Minibinder design against an ACT domain-containing protein

The target was an ACT domain-containing protein from Natranaerobius trueperi.

Target sequence: MSVVIMLNDRSGALAEVLKVLAAARANVLTINQGIPIHGVSNVSIFFDTQFLILDIQTVIQNIEQLQNVKSVEVVGQKDSN

Starting binder sequence: SRESLEAEIMAIFNYLFRKNPNAESAVEIVERYEKIVKEKTGKSIGSLDLSGLSEEDLKIAKKALKEEFGLN

A model of the two together, with the target as the first chain:
């Protein structure tokens, strides 16, 4: 499963997102950074949902609630099939 | 070159994530790297955003990443 997250360009912002994924038991496979736009970082995270202890919509909501997260877009969710 | 240094740094991160795929390990990798880069360059990096680092800072960051995680 892949998400694209728009983050404030601040130290610790990505770590906060990863802590939410860790609490949900997600396995992070790849992290890629896109080109920053207007001081906002685009980060693509590919993670395995096989062992999640929360439904994916709850995980997305928890990430969206973080202070440094501007948006979360799900990309390639169905590629797990 | 700047683009080459950025690519090498991201390749190292992806290698580390593949080696330790759980999200707790990814948190540690990112936090340790952000801390060491701030210690060595005096600059904070956010969300693996390397755009604020000079080419010399990127060389320092690459070396620091390899040393912190035992990659030489």
């Amino acid at each position: 499963m892949s998400v694209v997250i728009m983050l404030n360009d601040r130290s610790g912002a990505l770590a906060e997102v990863l802590k939410v994924l860790a609490a949900a038991r997600a396995n992070v496979l790849t992290i890629n950074q896109g080109i920053p736009i207007h001081g906002v970082s685009n980060v693509s995270i590919f993670f395995d949902t096989q062992f999640l202890i929360l439904d994916i919509q709850t995980v997305i909501q928890n990430i969206e609630q973080l202070q440094n997260v501007k948006s979360v877009e799900v990309v390639g969710q169905k590629d797990s099939n | 070159s700047r683009e080459s240094l950025e690519a090498e740094i991201m390749a190292i991160f992806n290698y580390l994530f593949r080696k330790n795929p759980n999200a707790e390990s990814a948190v540690e990798i990112v936090e340790r790297y952000e801390k060491i880069v701030k210690e060595k360059t005096g600059k904070s990096i956010g969300s693996l955003d390397l755009s604020g680092l000079s080419e010399e800072d990127l060389k320092i960051a690459k070396k620091a990443l390899k040393e912190e995680f035992g990659l030489n």

All structures and changes in binding described here were computed, not measured.

The first mutant carried S51T, at a binder loop serine that only grazed target P36. The replacement was predicted to be neutral and was not kept. Threonine rested more fully against P36, but its extra methyl group apparently added little.

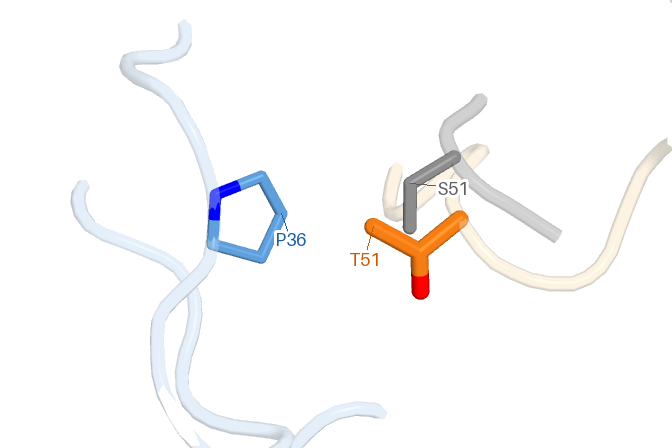
Binder S51T beside target P36, with the old side chain in gray, the new one in orange and the target in blue. Throughout, dashed lines are the polar contacts of just the one model drawn; a bond that most other predictions lack is treated as absent in the text.

S47G removed a loop side chain that lay against target L7. Predicted binding was greatly improved, and this became the best design so far. The glycine only brushed target R10, L14 and Q33, but other binder residues gained contacts: the G46 backbone hydrogen-bonded to target Q33, L48 reached target I31, and R18 hydrogen-bonded to target T30. Glycine's small size and backbone freedom probably let the loop settle closer.

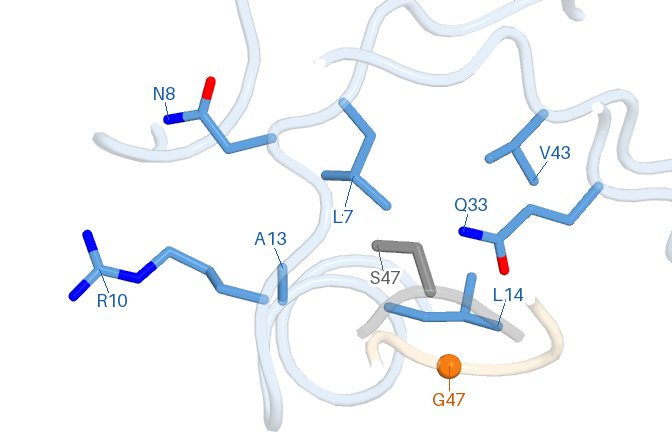
S47G with target L7, R10, L14, Q33 and nearby residues.

E24D shortened an acidic side chain in helix 2 that lightly touched target A22. The change was predicted to be harmless but brought no gain, and E24 stayed. Aspartate kept the same charge and the same faint contact.

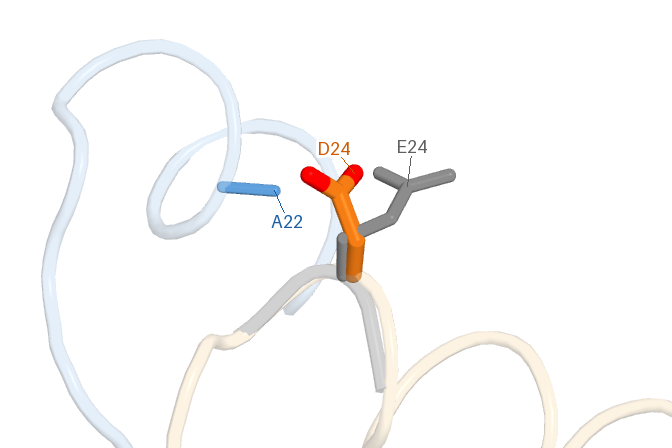
E24D beside target A22.

The next mutant combined M10V, N14T, E34F and D49H. In helix 1, M10 had grazed target I31 and N14 had hydrogen-bonded to its backbone. E34 in helix 2 had hydrogen-bonded to target S11 and the G12 backbone, while loop residue D49 lay against target D9 and P36. The set was predicted to be highly deleterious and was discarded. The binder could not be placed reliably on the target. Phenylalanine cannot make glutamate's hydrogen bonds, but no single replacement could be blamed.

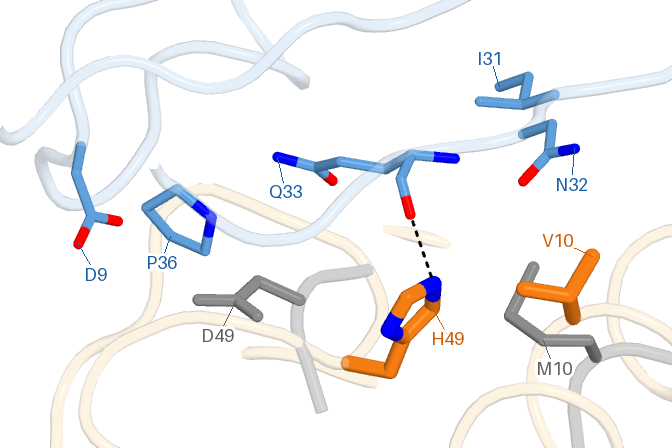
D49H and M10V with target D9, I31, N32, Q33 and P36.

E34N changed only the glutamate that bonded to target S11 and G12. It came out far behind in the prediction and was dropped. Asparagine made no lasting contact with the target, although binder L48 picked up target Q33. A shorter, uncharged side chain was probably a poor substitute for a carboxylate reaching the loop just before the target's helix.

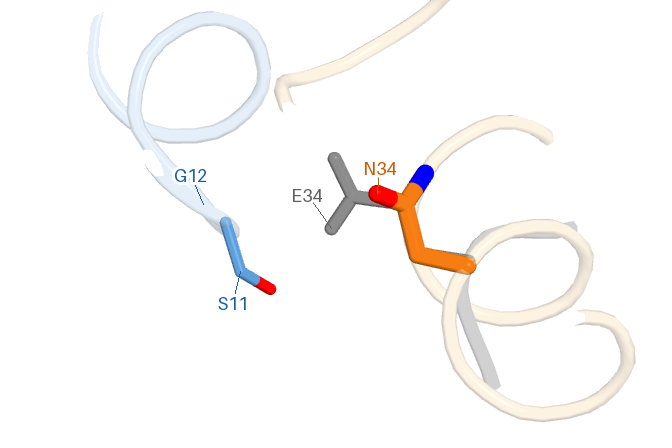
E34N with target S11 and G12.

I45V trimmed a binder loop residue at the fringe of target R10 and S11. This was predicted to be helpful and was carried forward. Valine skimmed the same residues, so the contacts did not explain the gain.

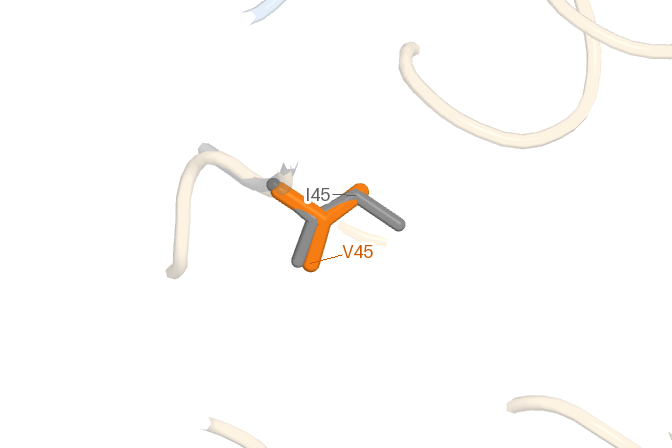
I45V, with no target residue close enough to be drawn.

N14S, P21A, G46V and D49E were then tried together. Binder N14 had bonded to the backbone of target I31, the P21 backbone to that of target V28, and the G46 backbone to target Q33. D49 had touched target D9, Q33 and P36. Predicted binding was sharply reduced, and the mutant was set aside. A21 and V46 kept their backbone bonds, and E49 remained near the like charge of target D9. However, S14 lost the bond to I31, and as V46 pressed against target D9, R10 and S11, binder E34 lost its bond to G12. Either loss may have mattered.

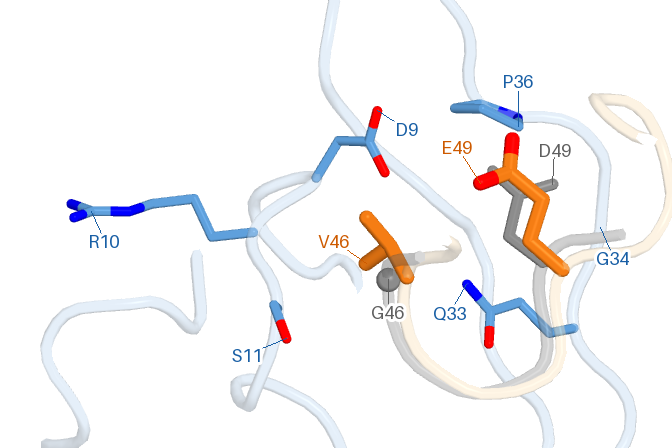
G46V and D49E with target D9, R10, S11, Q33, G34 and P36.

N22P altered the loop between the binder's first two helices, where asparagine made glancing contact with target A26 and N27. The mutant came out ahead in the prediction and became the best design so far. Proline touched these residues just as lightly, while binder F17 gained contact with target V28. Its ring may have stiffened the loop in a shape that suited the target.

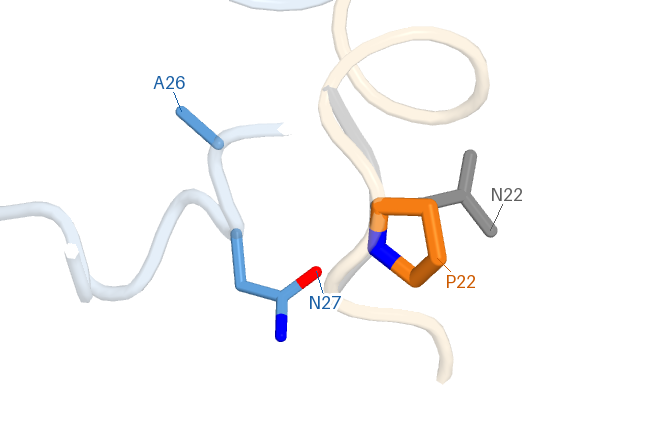
N22P beside target A26 and N27.

Another mutant combined M10K and I12L in helix 1, R32A in helix 2 and A61V in helix 3. Of the old residues, only M10 had reached the target, brushing I31 and N32. The combination was predicted to be beneficial, and all four replacements were kept. None of the new side chains held a target contact, and binder D49 lost its packing against target D9 and its backbone bond to Q33. The benefit may have arisen within the binder's fold and could not be assigned to one replacement.

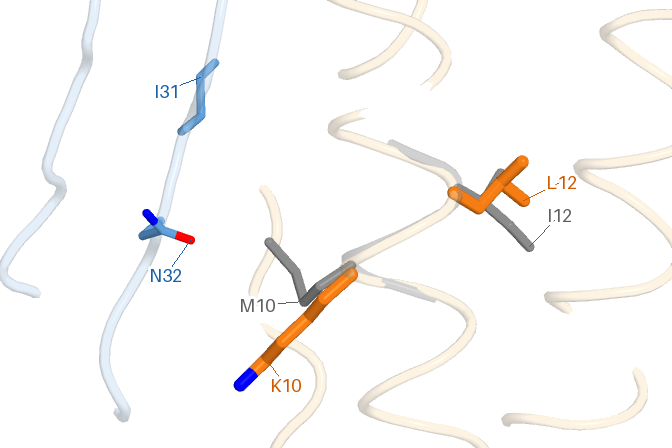
M10K and I12L with target I31 and N32.

I9T put a polar residue in helix 1, where isoleucine had made no consistent target contact. It was predicted to be harmful and was rejected. Threonine also stayed clear of the target. Being less hydrophobic, it may have supported the binder's own packing less well.

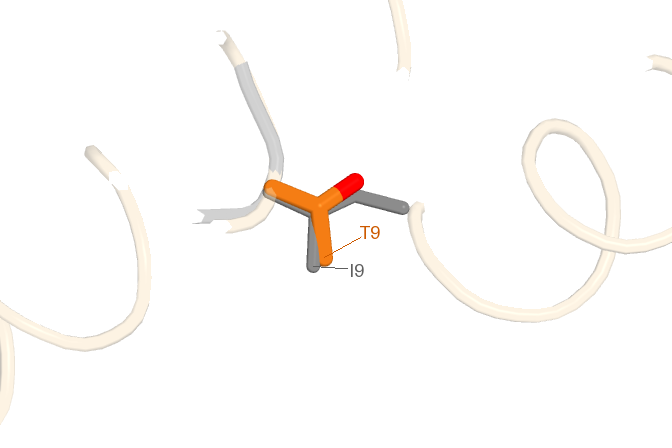
I9T, with no target residue within drawing range.

E3M replaced a glutamate near the start of helix 1, also away from the target. Predicted binding was reduced, so E3 remained. Methionine made no contact either, yet binder P21 lost target N27 and its backbone bond to V28, and binder A23 lost target L21. How so distant a change did this was unclear.

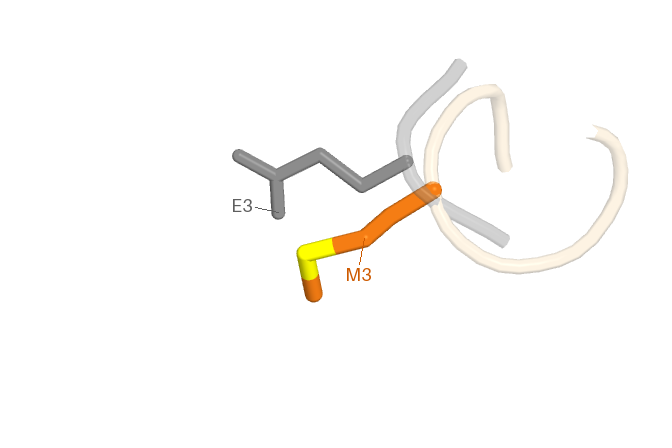
E3M, with no target residue near enough to show.

G46Q added a side chain to the loop glycine whose backbone bonded to target Q33. Predicted binding was essentially unchanged, and glycine was retained. Glutamine preserved that bond, lay against target D9, R10, S11 and A13, and hydrogen-bonded to target S41 and the L14 backbone. Binder V45 also gained a backbone bond to target S11. The cost of burying and ordering a flexible polar side chain may have offset these additions.

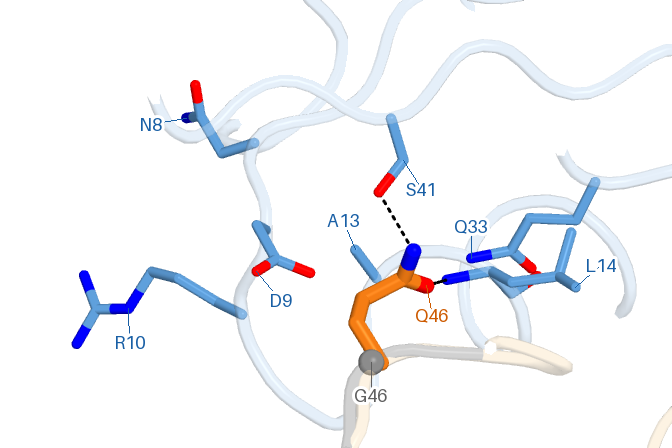
G46Q with target D9, R10, A13, L14, Q33, S41 and N8.

R18K, P21T, G47M and L48D made up the next mutant. Binder R18 had lain against target L29 and bonded to T30, and P21 had touched target N27 and bonded to the V28 backbone. G47 had skimmed the target, while L48 nestled against target L14 and I31 and bonded to Q33 through its backbone. The mutant fell far behind in the prediction and was not kept. No dependable bound arrangement emerged. A charge against hydrophobic residues and added bulk at position 47 were plausible causes, though neither was tested alone.

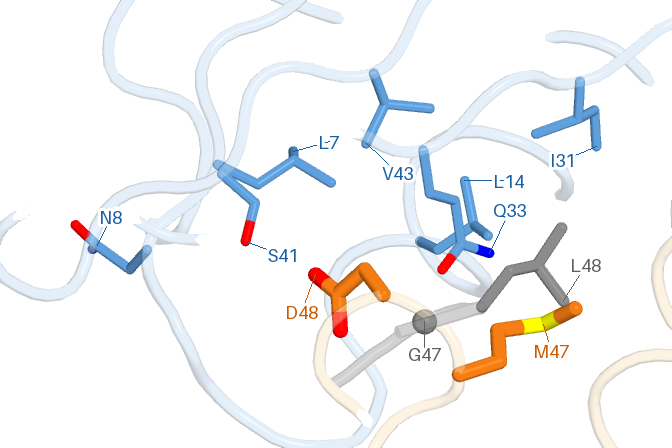
L48D and G47M with target L7, L14, I31, Q33 and neighboring residues.

L48Y alone enlarged the leucine that sat against target L14 and I31. It was predicted to be strongly deleterious, and leucine stayed. Tyrosine kept the local contacts, but in helix 1, N14 lost its bond to target I31, F17 lost target V28 and R18 lost target L29. The larger ring probably wedged that helix away from the target's strand.

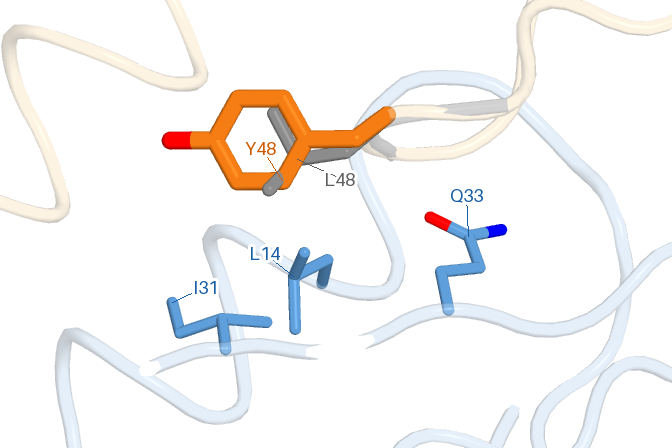
L48Y with target L14, I31 and Q33.

P22D replaced the binder's loop proline at the edge of target A26 and N27. Predicted binding was much reduced, and the replacement was dropped. Aspartate made the same light contacts, while binder E24 lost target A22. Losing proline's rigidity may have contributed, though the contacts alone did not account for so large an effect.

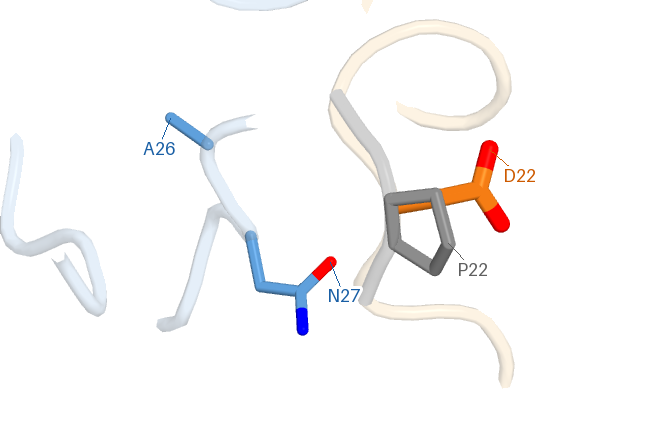
P22D beside target A26 and N27.

V27S changed a helix 2 valine that rested against target L18 and K19. This was predicted to be harmful, so valine was kept. Serine touched both residues and also target A15, while binder E24 lost target A22. A small hydroxyl group probably covered this largely nonpolar surface less well.

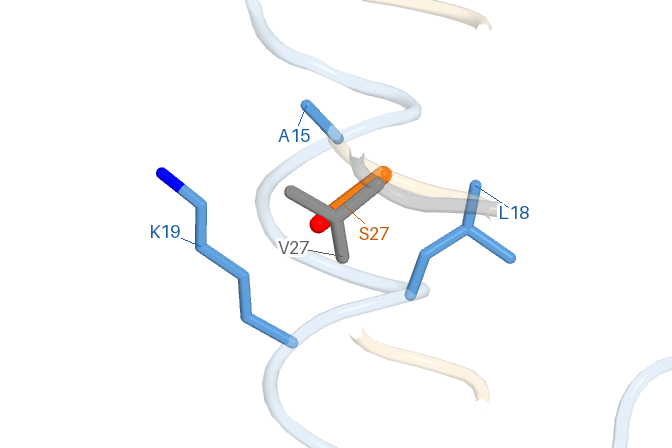
V27S with target A15, L18 and K19.

E24F put an aromatic ring in place of the glutamate, which by then lay against target A22. The mutant came out far behind in the prediction and was discarded. Its position on the target was too uncertain to read contacts from. Since aspartate had been tolerated, this site may favor an acidic or polar residue over a bulky hydrophobic one.

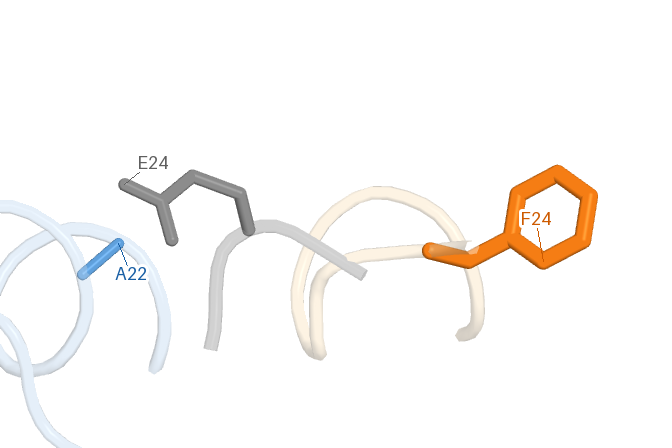
E24F, laid onto the earlier design's pose, beside target A22.

S4A, E6Q, L12I and P22S were tested as a group. The first three positions, in helix 1, had no persistent target contact, and P22 had grazed target A26 and N27. The group was predicted to be very harmful and was rejected. S22 brushed target V28, and helix 1 appeared to shift: binder K10, F13 and F17 gained contacts, while N14 lost target T30 and I31 and R18 lost target L29. Removing the proline was a likely contributor, given P22D, but the other replacements may have shared the blame.

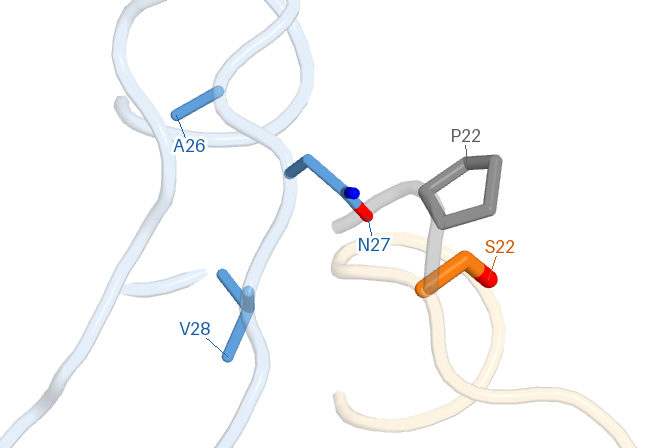
P22S with target A26, N27 and V28.

E34D kept the charge but shortened the side chain that bonded to target S11 and the G12 backbone. Predicted binding was reduced, and glutamate stayed. Aspartate held the S11 bond but lost G12, and new contacts from binder V30 to target A15 and binder K38 to target S11 did not compensate. Together with the larger loss from asparagine, this suggested that both charge and reach mattered.

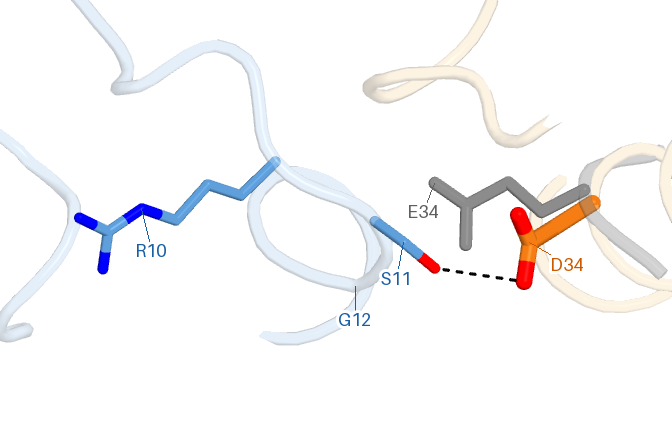
E34D with target R10, S11 and G12.

The best design overall carried M10K, I12L, N22P, R32A, I45V, S47G and A61V. It came out far ahead of the start in the prediction, with a confidently modelled interface.

Final binder sequence: SRESLEAEIKALFNYLFRKNPPAESAVEIVEAYEKIVKEKTGKSVGGLDLSGLSEEDLKIVKKALKEEFGLN

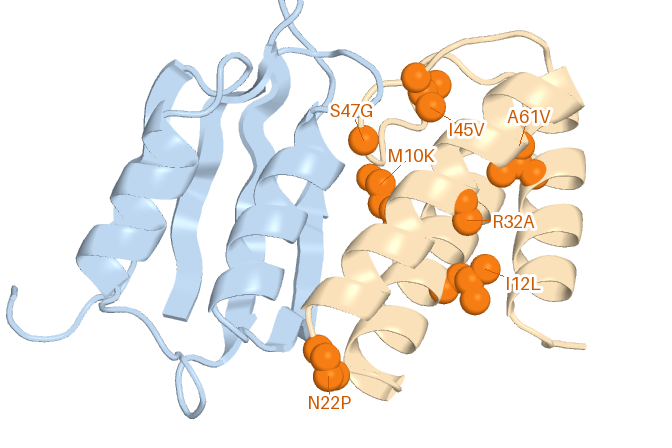
The final complex, with the target in pale blue, the binder in pale orange and side chains that differ from the start as orange spheres.

The predictions favored a binder that covered the target's hydrophobic patch at L14, L18, V28 and I31 with well-fitting nonpolar side chains, here binder F17, A26, V27, V30 and L48. Hydrogen bonds and a salt bridge bordered that patch. Binder N14 and R18 held the target's strand at I31 and T30, binder E31 paired with target K19, and the backbones of binder P21, A23, G46 and L48 bonded to target V28, A26 and Q33. Several of these were never varied alone, so their roles rested on the modelled structure.

The clearest predicted preferences in the binder were glutamate at 34, long enough to reach target S11 and G12, glycine at 47, proline at 22 and leucine at 48, with valine favored at 27 and 45. Positions 46 and 51 tolerated the single replacements tried, and added contacts there earned nothing. The predictions argued against aromatic bulk at 24 or 48, a shorter side chain at 34, a small polar residue at 27, and assuming that positions away from the interface, such as 3 and 9, were free to change.